# Fitting a helical minibinder to a DUF2513 protein

This site on a gammaproteobacterial DUF2513 domain-containing protein poses a mixed chemical problem. Its loops present aromatic and aliphatic side chains, with acidic residues nearby, so a binder has to cover greasy surface while leaving carboxylates paired or hydrated.

Target sequence: MDLQIDDFYKDAASGLLMLYQAFPRKMALYVEDLIGREEPDEFGLPSKRHQACLGALLWLAEEGYLRFESTIAYDALDQAVLTEKGFLRLSRAIPHALREGEVLPPSVRRVHATLAFQLREALAQQHGERTARLTRLLFESSLSVPGDIV

Starting binder, 70 residues: SETPAERRERILENKQSRIDRTGGKLDEIARQMAAGDPEANSPAGKARYVDIQMKRAFAIRQYAILKARQ

Backbone model:
Amino acid sequence: MDLQIDDFYKDAASGLLMLYQAFPRKMALYVEDLIGREEPDEFGLPSKRHQACLGALLWLAEEGYLRFESTIAYDALDQAVLTEKGFLRLSRAIPHALREGEVLPPSVRRVHATLAFQLREALAQQHGERTARLTRLLFESSLSVPGDIV
Amino acid sequence: SETPAERRERILENKQSRIDRTGGKLDEIARQMAAGDPEANSPAGKARYVDIQMKRAFAIRQYAILKARQ
Repeated sequence: MDLQIDDFYKDAASGLLMLYQAFPRKMALYVEDLIGREEPDEFGLPSKRHQACLGALLWLAEEGYLRFESTIAYDALDQAVLTEKGFLRLSRAIPHALREGEVLPPSVRRVHATLAFQLREALAQQHGERTARLTRLLFESSLSVPGDIV
Repeated sequence: SETPAERRERILENKQSRIDRTGGKLDEIARQMAAGDPEANSPAGKARYVDIQMKRAFAIRQYAILKARQ
């Protein structure tokens, strides 16, 4: 299901970026803050979209990108915060963005080159392909460059 | 604009509505079963009744969890 995979990347990115903005402060990460309020089904139960977003957040926790103390019912992760892994992955400088930012002051260039900044820009532009690509980079241990031992 | 307390109360109201709606549907189906409605008393109808019972139990549990948190 291609749309579910696209939603997964968007939800993962949005969730991690919200925690990045609060880092290192713990926060309640609400699903509705990531996907908006949805019209409930006939019985008012969480939608499939809501359940998928919550599932993505729980998967991120299992993969070590964030931690949390408990769920708030089916609505949020309570006391959520990025792990060191999650924070460092989002703080990575993207080589392409470093080159494009050469005209910027050094401190601004460094911020603009981060995966976090580029991913936020992609989400703001609703650029689904770029969001998916950047999120895949986040999950890769891609700093292993062929020949980096030399 | 919405405070944390206002958000909590809104979400509690939504969960209460879920409990009310599932309860109303169960009452409706129970009346059909008591009346001998063949569809309501069919294997599919009984399965639907159980499914709604499970949905109501979930809604009640989620309401209780949120109500207990501050």

All structures and binding changes here come from computational prediction, and none is measured. Each mutant is compared with its parent, the best binder so far.

At the start, binder T22, K25, I52 and K55 gather around target F43. Binder R7, R10, K15 and R69 form salt bridges with the target's acids E32, D33, D75 and D78.

## Mutant 1: R69->N

Under R69->N, the interface is predicted to weaken. In the binder's terminal loop, R69 pairs with target D78, hydrogen-bonds to S70 and rests against I72. Short, neutral asparagine cannot make that salt bridge, a plausible cost, although the mutant has no reliable pose to inspect.

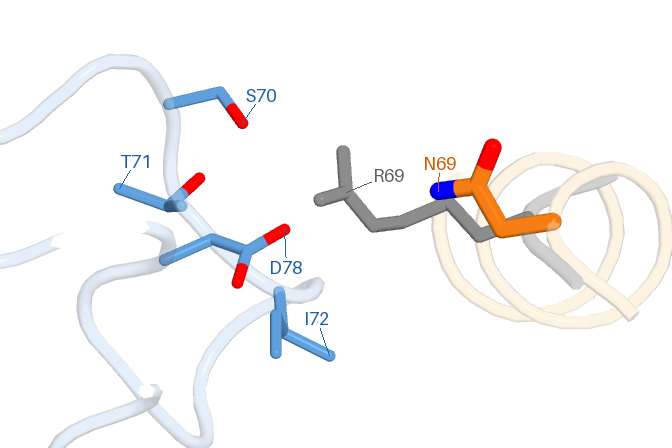
R69->N, with the old side chain in gray, the new in orange, and target S70, T71, I72 and D78 in blue. Throughout, dashed lines are the polar contacts of just the one model drawn; the description keeps to bonds found in a majority of the models.

## Mutant 2: K55->L

The binder with K55->L is expected to bind less avidly than the parent. K55, on helix 2, lies against target F43 and L45. Branched leucine may fit there less well than lysine's flexible methylene chain, but the mutant's placement is uncertain.

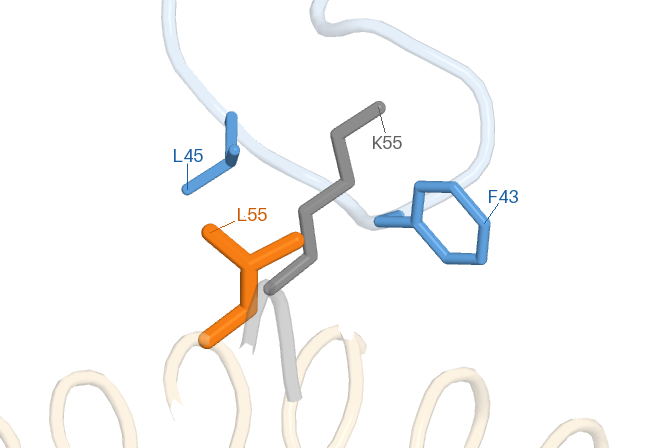
K55->L beside target F43 and L45.

## Mutant 3: I65->W

With I65->W, predicted affinity falls. I65, on helix 2, touches target A73. An indole may be too bulky for that spot, though no dependable structure confirms this.

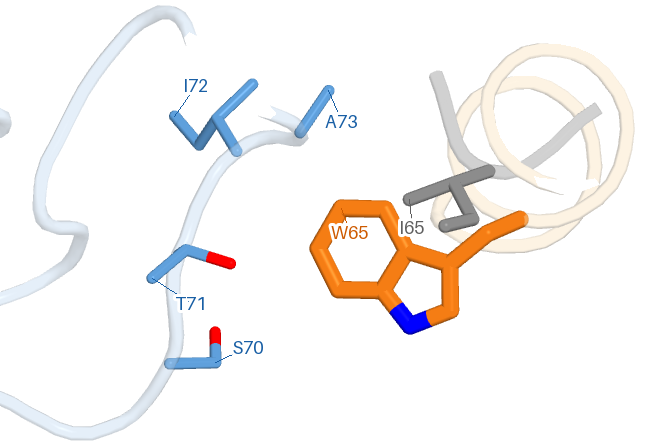
I65->W beside target S70, T71, I72 and A73.

## Mutant 4: R18->A

The R18->A mutant's computed affinity increases greatly, and it becomes the parent. On helix 1, R18 contacts target G44 and L45 and hydrogen-bonds to the G44 backbone. Alanine keeps only the packing against G44. Meanwhile, binder I11 reaches target D75 and binder R21 reaches target G44, while binder F58 leaves target P46. A small side chain apparently lets the helix seat better, outweighing the lost hydrogen bond.

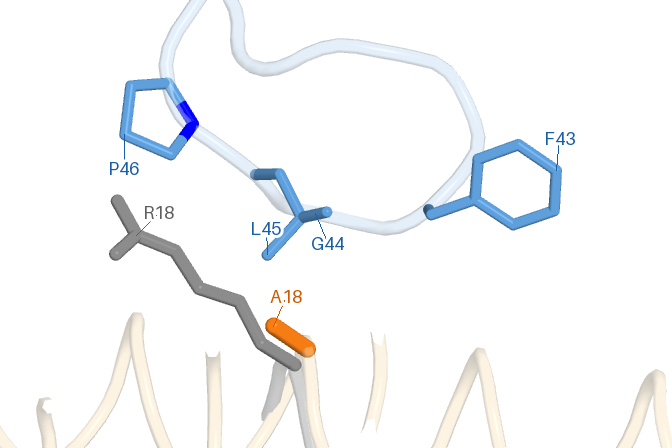
R18->A beside target F43, G44, L45 and P46.

## Mutant 5: F58->D

Assuming the binder acquires F58->D, the modelled complex is less stable. F58, on helix 2, covers target L45 and Y74. Aspartate stays against Y74 and hydrogen-bonds to it, but gives up L45. Binder Q62 loses its bond to the target's Y74 backbone, and binder I65 leaves target A73. New contacts from binder K15 and A18 seem not to compensate.

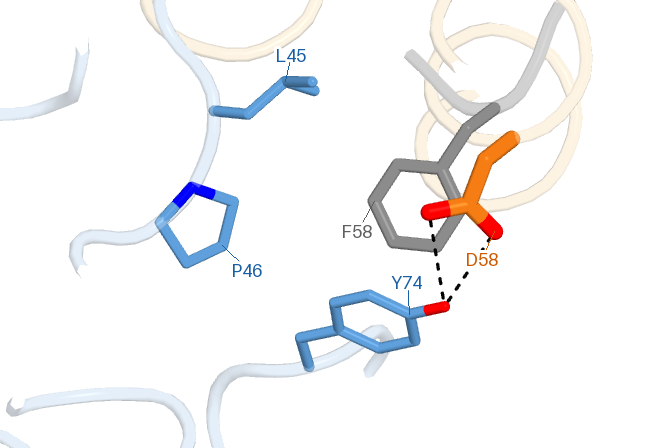
F58->D beside target L45, P46 and Y74.

## Mutant 6: E2->W and R69->F

Under E2->W and R69->F, the predicted interface becomes much weaker. Binder E2, in the opening loop, pairs with target R37, whereas tryptophan finds no lasting partner. Binder F69 still lies against target I72 and D78 but cannot pair with the acid. Losing salt bridges at both ends may explain the drop, though neither mutation is isolated.

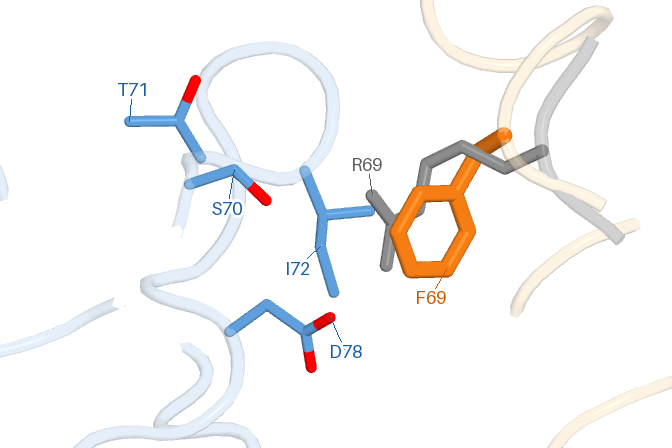
R69->F beside target S70, T71, I72 and D78.

## Mutant 7: R7->W, I65->T and L66->K

The binder with R7->W, I65->T and L66->K is predicted to bind far less avidly. Helix 1 loses the arginine that leans on target Y30 and pairs with E32 and D33. On helix 2, polar residues replace I65, which meets target A73, and L66, which grazes target I72 and A73. The mutant cannot be placed reliably, and the blame cannot be divided.

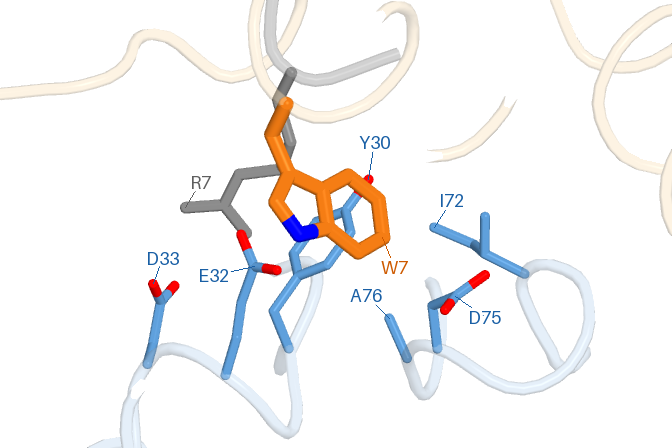
R7->W, laid onto the parent's pose, near target Y30, E32 and D33.

## Mutant 8: A18->F

With A18->F, computed affinity falls sharply. Binder A18 sits against target G44, where there is probably no room for a ring. The mutant's geometry is unresolved, but alanine outranks both arginine and phenylalanine, which suggests a size limit.

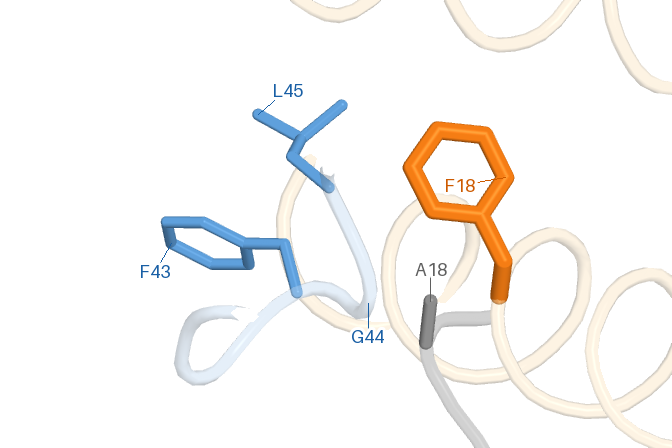
A18->F beside target F43, G44 and L45.

## Mutant 9: R21->T and R69->W

Predicted affinity increases for the R21->T, R69->W mutant, and both mutations carry forward. On helix 1, threonine keeps arginine's contact with target F43 but releases G44. Binder W69 retains the packing against target I72 and D78, and a hydrogen bond to D78 replaces the salt bridge. The indole supplies a donor that phenylalanine lacks, although either mutation could account for the gain.

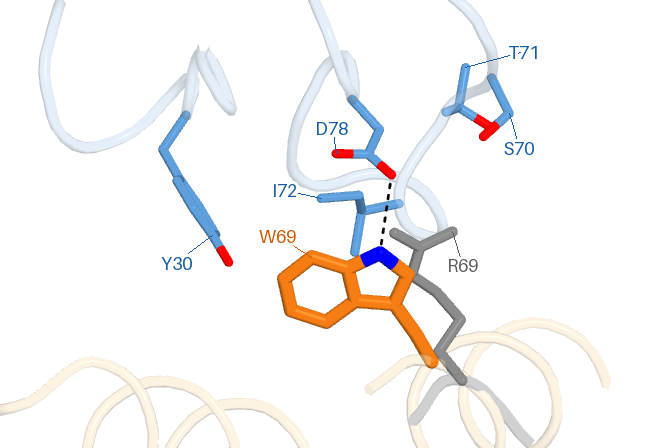
R69->W beside target Y30, S70, I72 and D78.

## Mutant 10: R48->Y, F58->D and W69->K

Given R48->Y, F58->D and W69->K, the complex is expected to be less stable. On helix 2, Y48 reaches target F43, where R48 has no consistent contact. However, binder D58 only brushes target Y74, and binder K69 trades target I72 and D78 for a hydrogen bond to S70. The binder's Q62 bond and I65 contact also disappear, and together these losses presumably dominate.

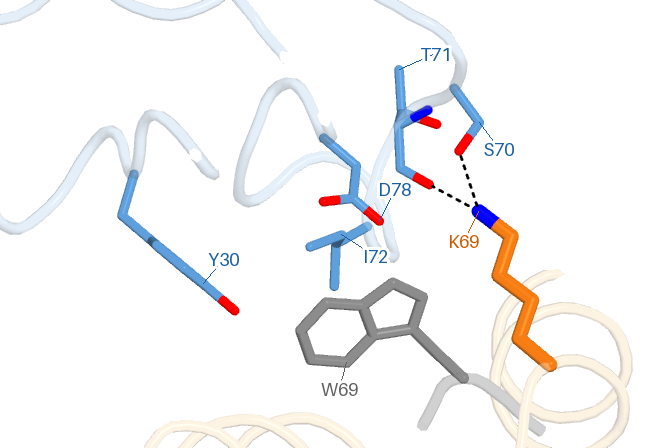
W69->K beside target Y30, S70, I72 and D78.

## Mutant 11: T21->I

Under T21->I, the modelled interface becomes stronger, giving a new parent. Both side chains touch target F43. Isoleucine keeps threonine's branching but is larger and wholly nonpolar, which likely suits the phenyl ring better.

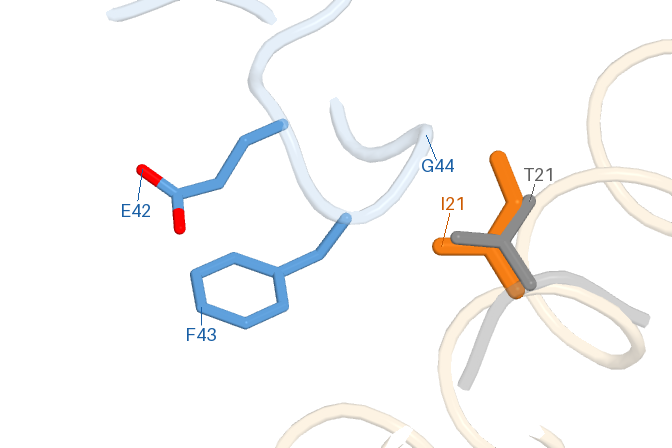
T21->I beside target E42, F43 and G44.

## Mutant 12: R8->I, F58->D and W69->R

The binder with R8->I, F58->D and W69->R is predicted to bind about as avidly as the parent, which is retained. On helix 1, I8 skims target Y30 and I72, where R8 has no steady partner. Binder D58 gives up target L45 but hydrogen-bonds to Y74, and binder R69 exchanges tryptophan's contacts for a salt bridge with target D78. The binder's Q62 bond and I65 contact go again, and gains and losses appear to cancel.

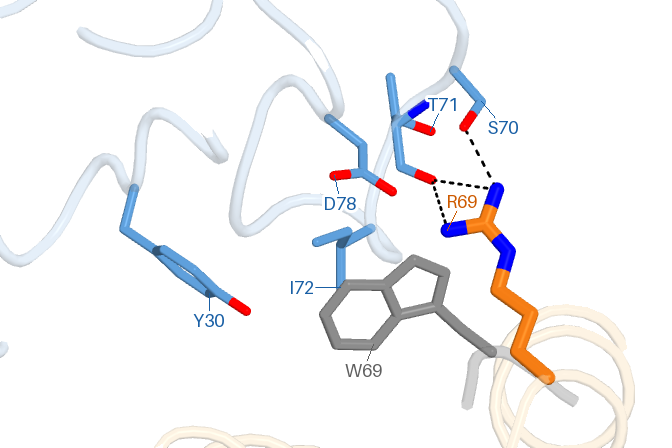
W69->R beside target Y30, S70, I72 and D78.

## Mutant 13: K15->L

With K15->L, predicted affinity falls. Helix 1 loses its salt bridge to target D75, and leucine scarcely reaches target A73. Binder A18 gains target L45, but binder F58 loses it, and the binder's Q62 bond and I65 contact vanish. The charge pair seems to be surrendered for little packing.

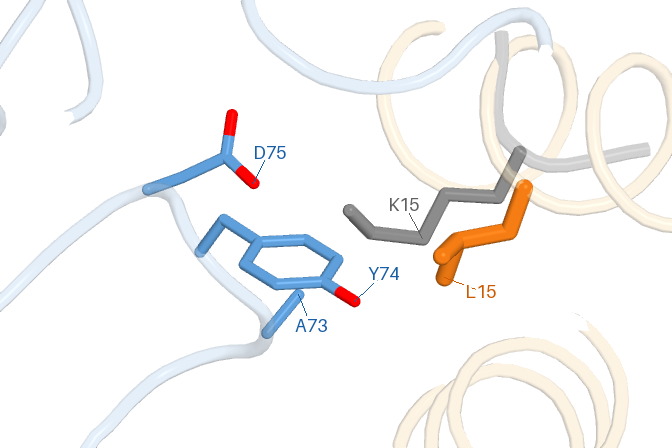
K15->L beside target A73, Y74 and D75.

## Mutant 14: K15->L, F58->D and W69->K

The K15->L, F58->D, W69->K mutant's computed affinity increases, and it becomes the parent. Binder L15 gives up the pairing with target D75 but now settles against A73 and Y74. Binder D58 swaps ring packing for a hydrogen bond to target Y74, which also bonds to the backbone of binder A59. Binder K69 replaces tryptophan's contacts with a salt bridge to target D78. Binder A18 gains target L45, while the binder's Q62 bond and I65 contact are lost.

K15->L alone ranks lower, as does F58->D on an earlier parent. Perhaps removing the phenyl ring lets target Y74 fit between leucine and its new polar partners, but the share due to W69->K is not isolated.

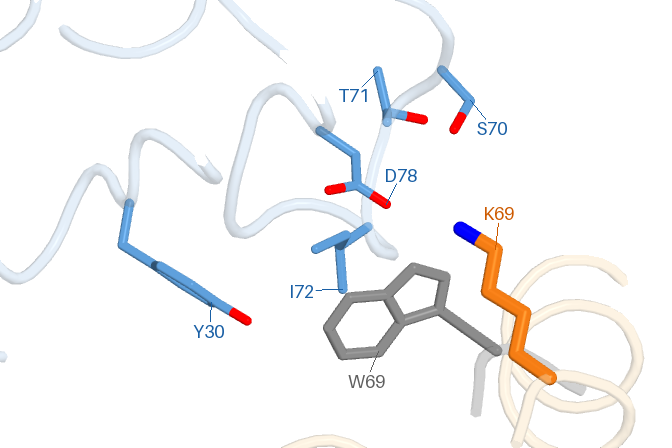
W69->K with target Y30, S70, I72 and D78.

## Mutant 15: E2->H and L15->P

If the binder acquires E2->H and L15->P, the predicted complex is far less stable. Histidine removes the acid paired with target R37. Proline removes the leucine against target A73 and Y74 and, lacking an amide hydrogen, may disrupt helix 1. Without a trustworthy pose, both explanations remain inferences.

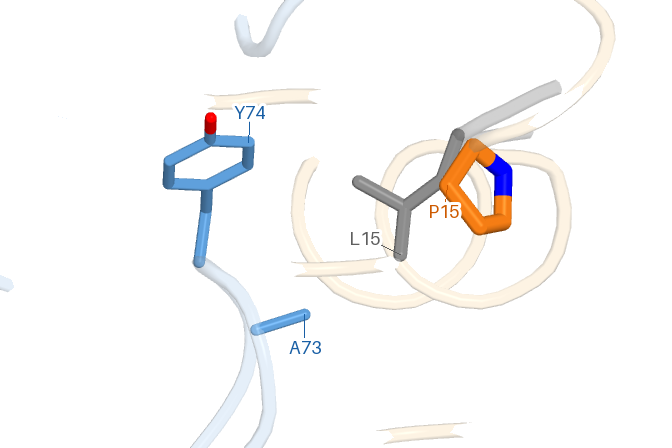
L15->P, laid onto the parent's pose, near target A73 and Y74.

## Mutant 16: R7->V

Under R7->V, the modelled interface is neither clearly stronger nor weaker, and the parent stays. Valine keeps the contact with target Y30 but loses the salt bridges to E32 and D33. Those pairs may add little here, perhaps because binder R10 also pairs with target E32.

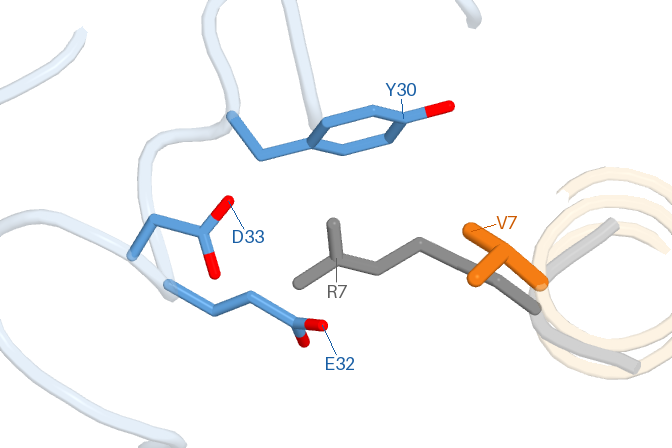
R7->V beside target Y30, E32 and D33.

## The resulting design

The best design is mutant 14, carrying K15->L, R18->A, R21->I, F58->D and R69->K relative to the start. It ranks far above the start, and its interface is predicted with confidence.

Final sequence: SETPAERRERILENLQSAIDITGGKLDEIARQMAAGDPEANSPAGKARYVDIQMKRADAIRQYAILKAKQ

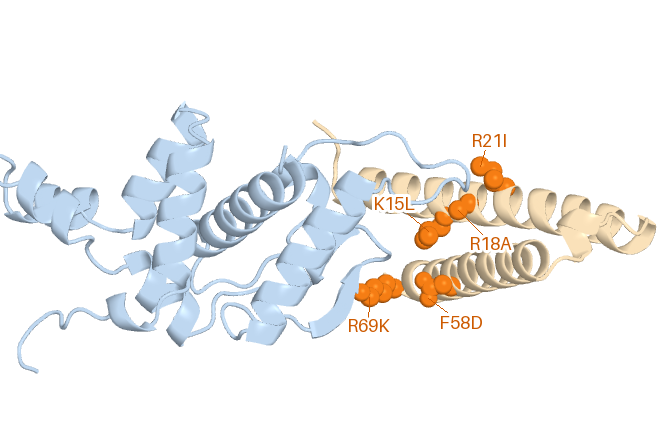
The final complex, with the target in pale blue, the binder in pale orange, and side chains that differ from the start as orange spheres.

## What this target wants

The predictions favor a small residue at binder position 18, against target G44, and hydrocarbon around target F43, supplied by binder I21, T22, K25, I52 and K55. At target Y74, they favor binder L15 and D58 in combination, a pairing seen to help only alongside K69. Target D78 is best met by a long cation or hydrogen-bond donor at binder position 69. Binder E2 and R10 retain salt bridges to target R37 and E32, although neither is tested alone, while the charge at binder position 7 appears dispensable.

The predictions disfavor bulk at binder position 18, leucine at 55, tryptophan at 65, asparagine at 69 and probably proline within helix 1. They also favor judging positions 15 and 58 together, since mutations that rank lower separately can belong to a better combination.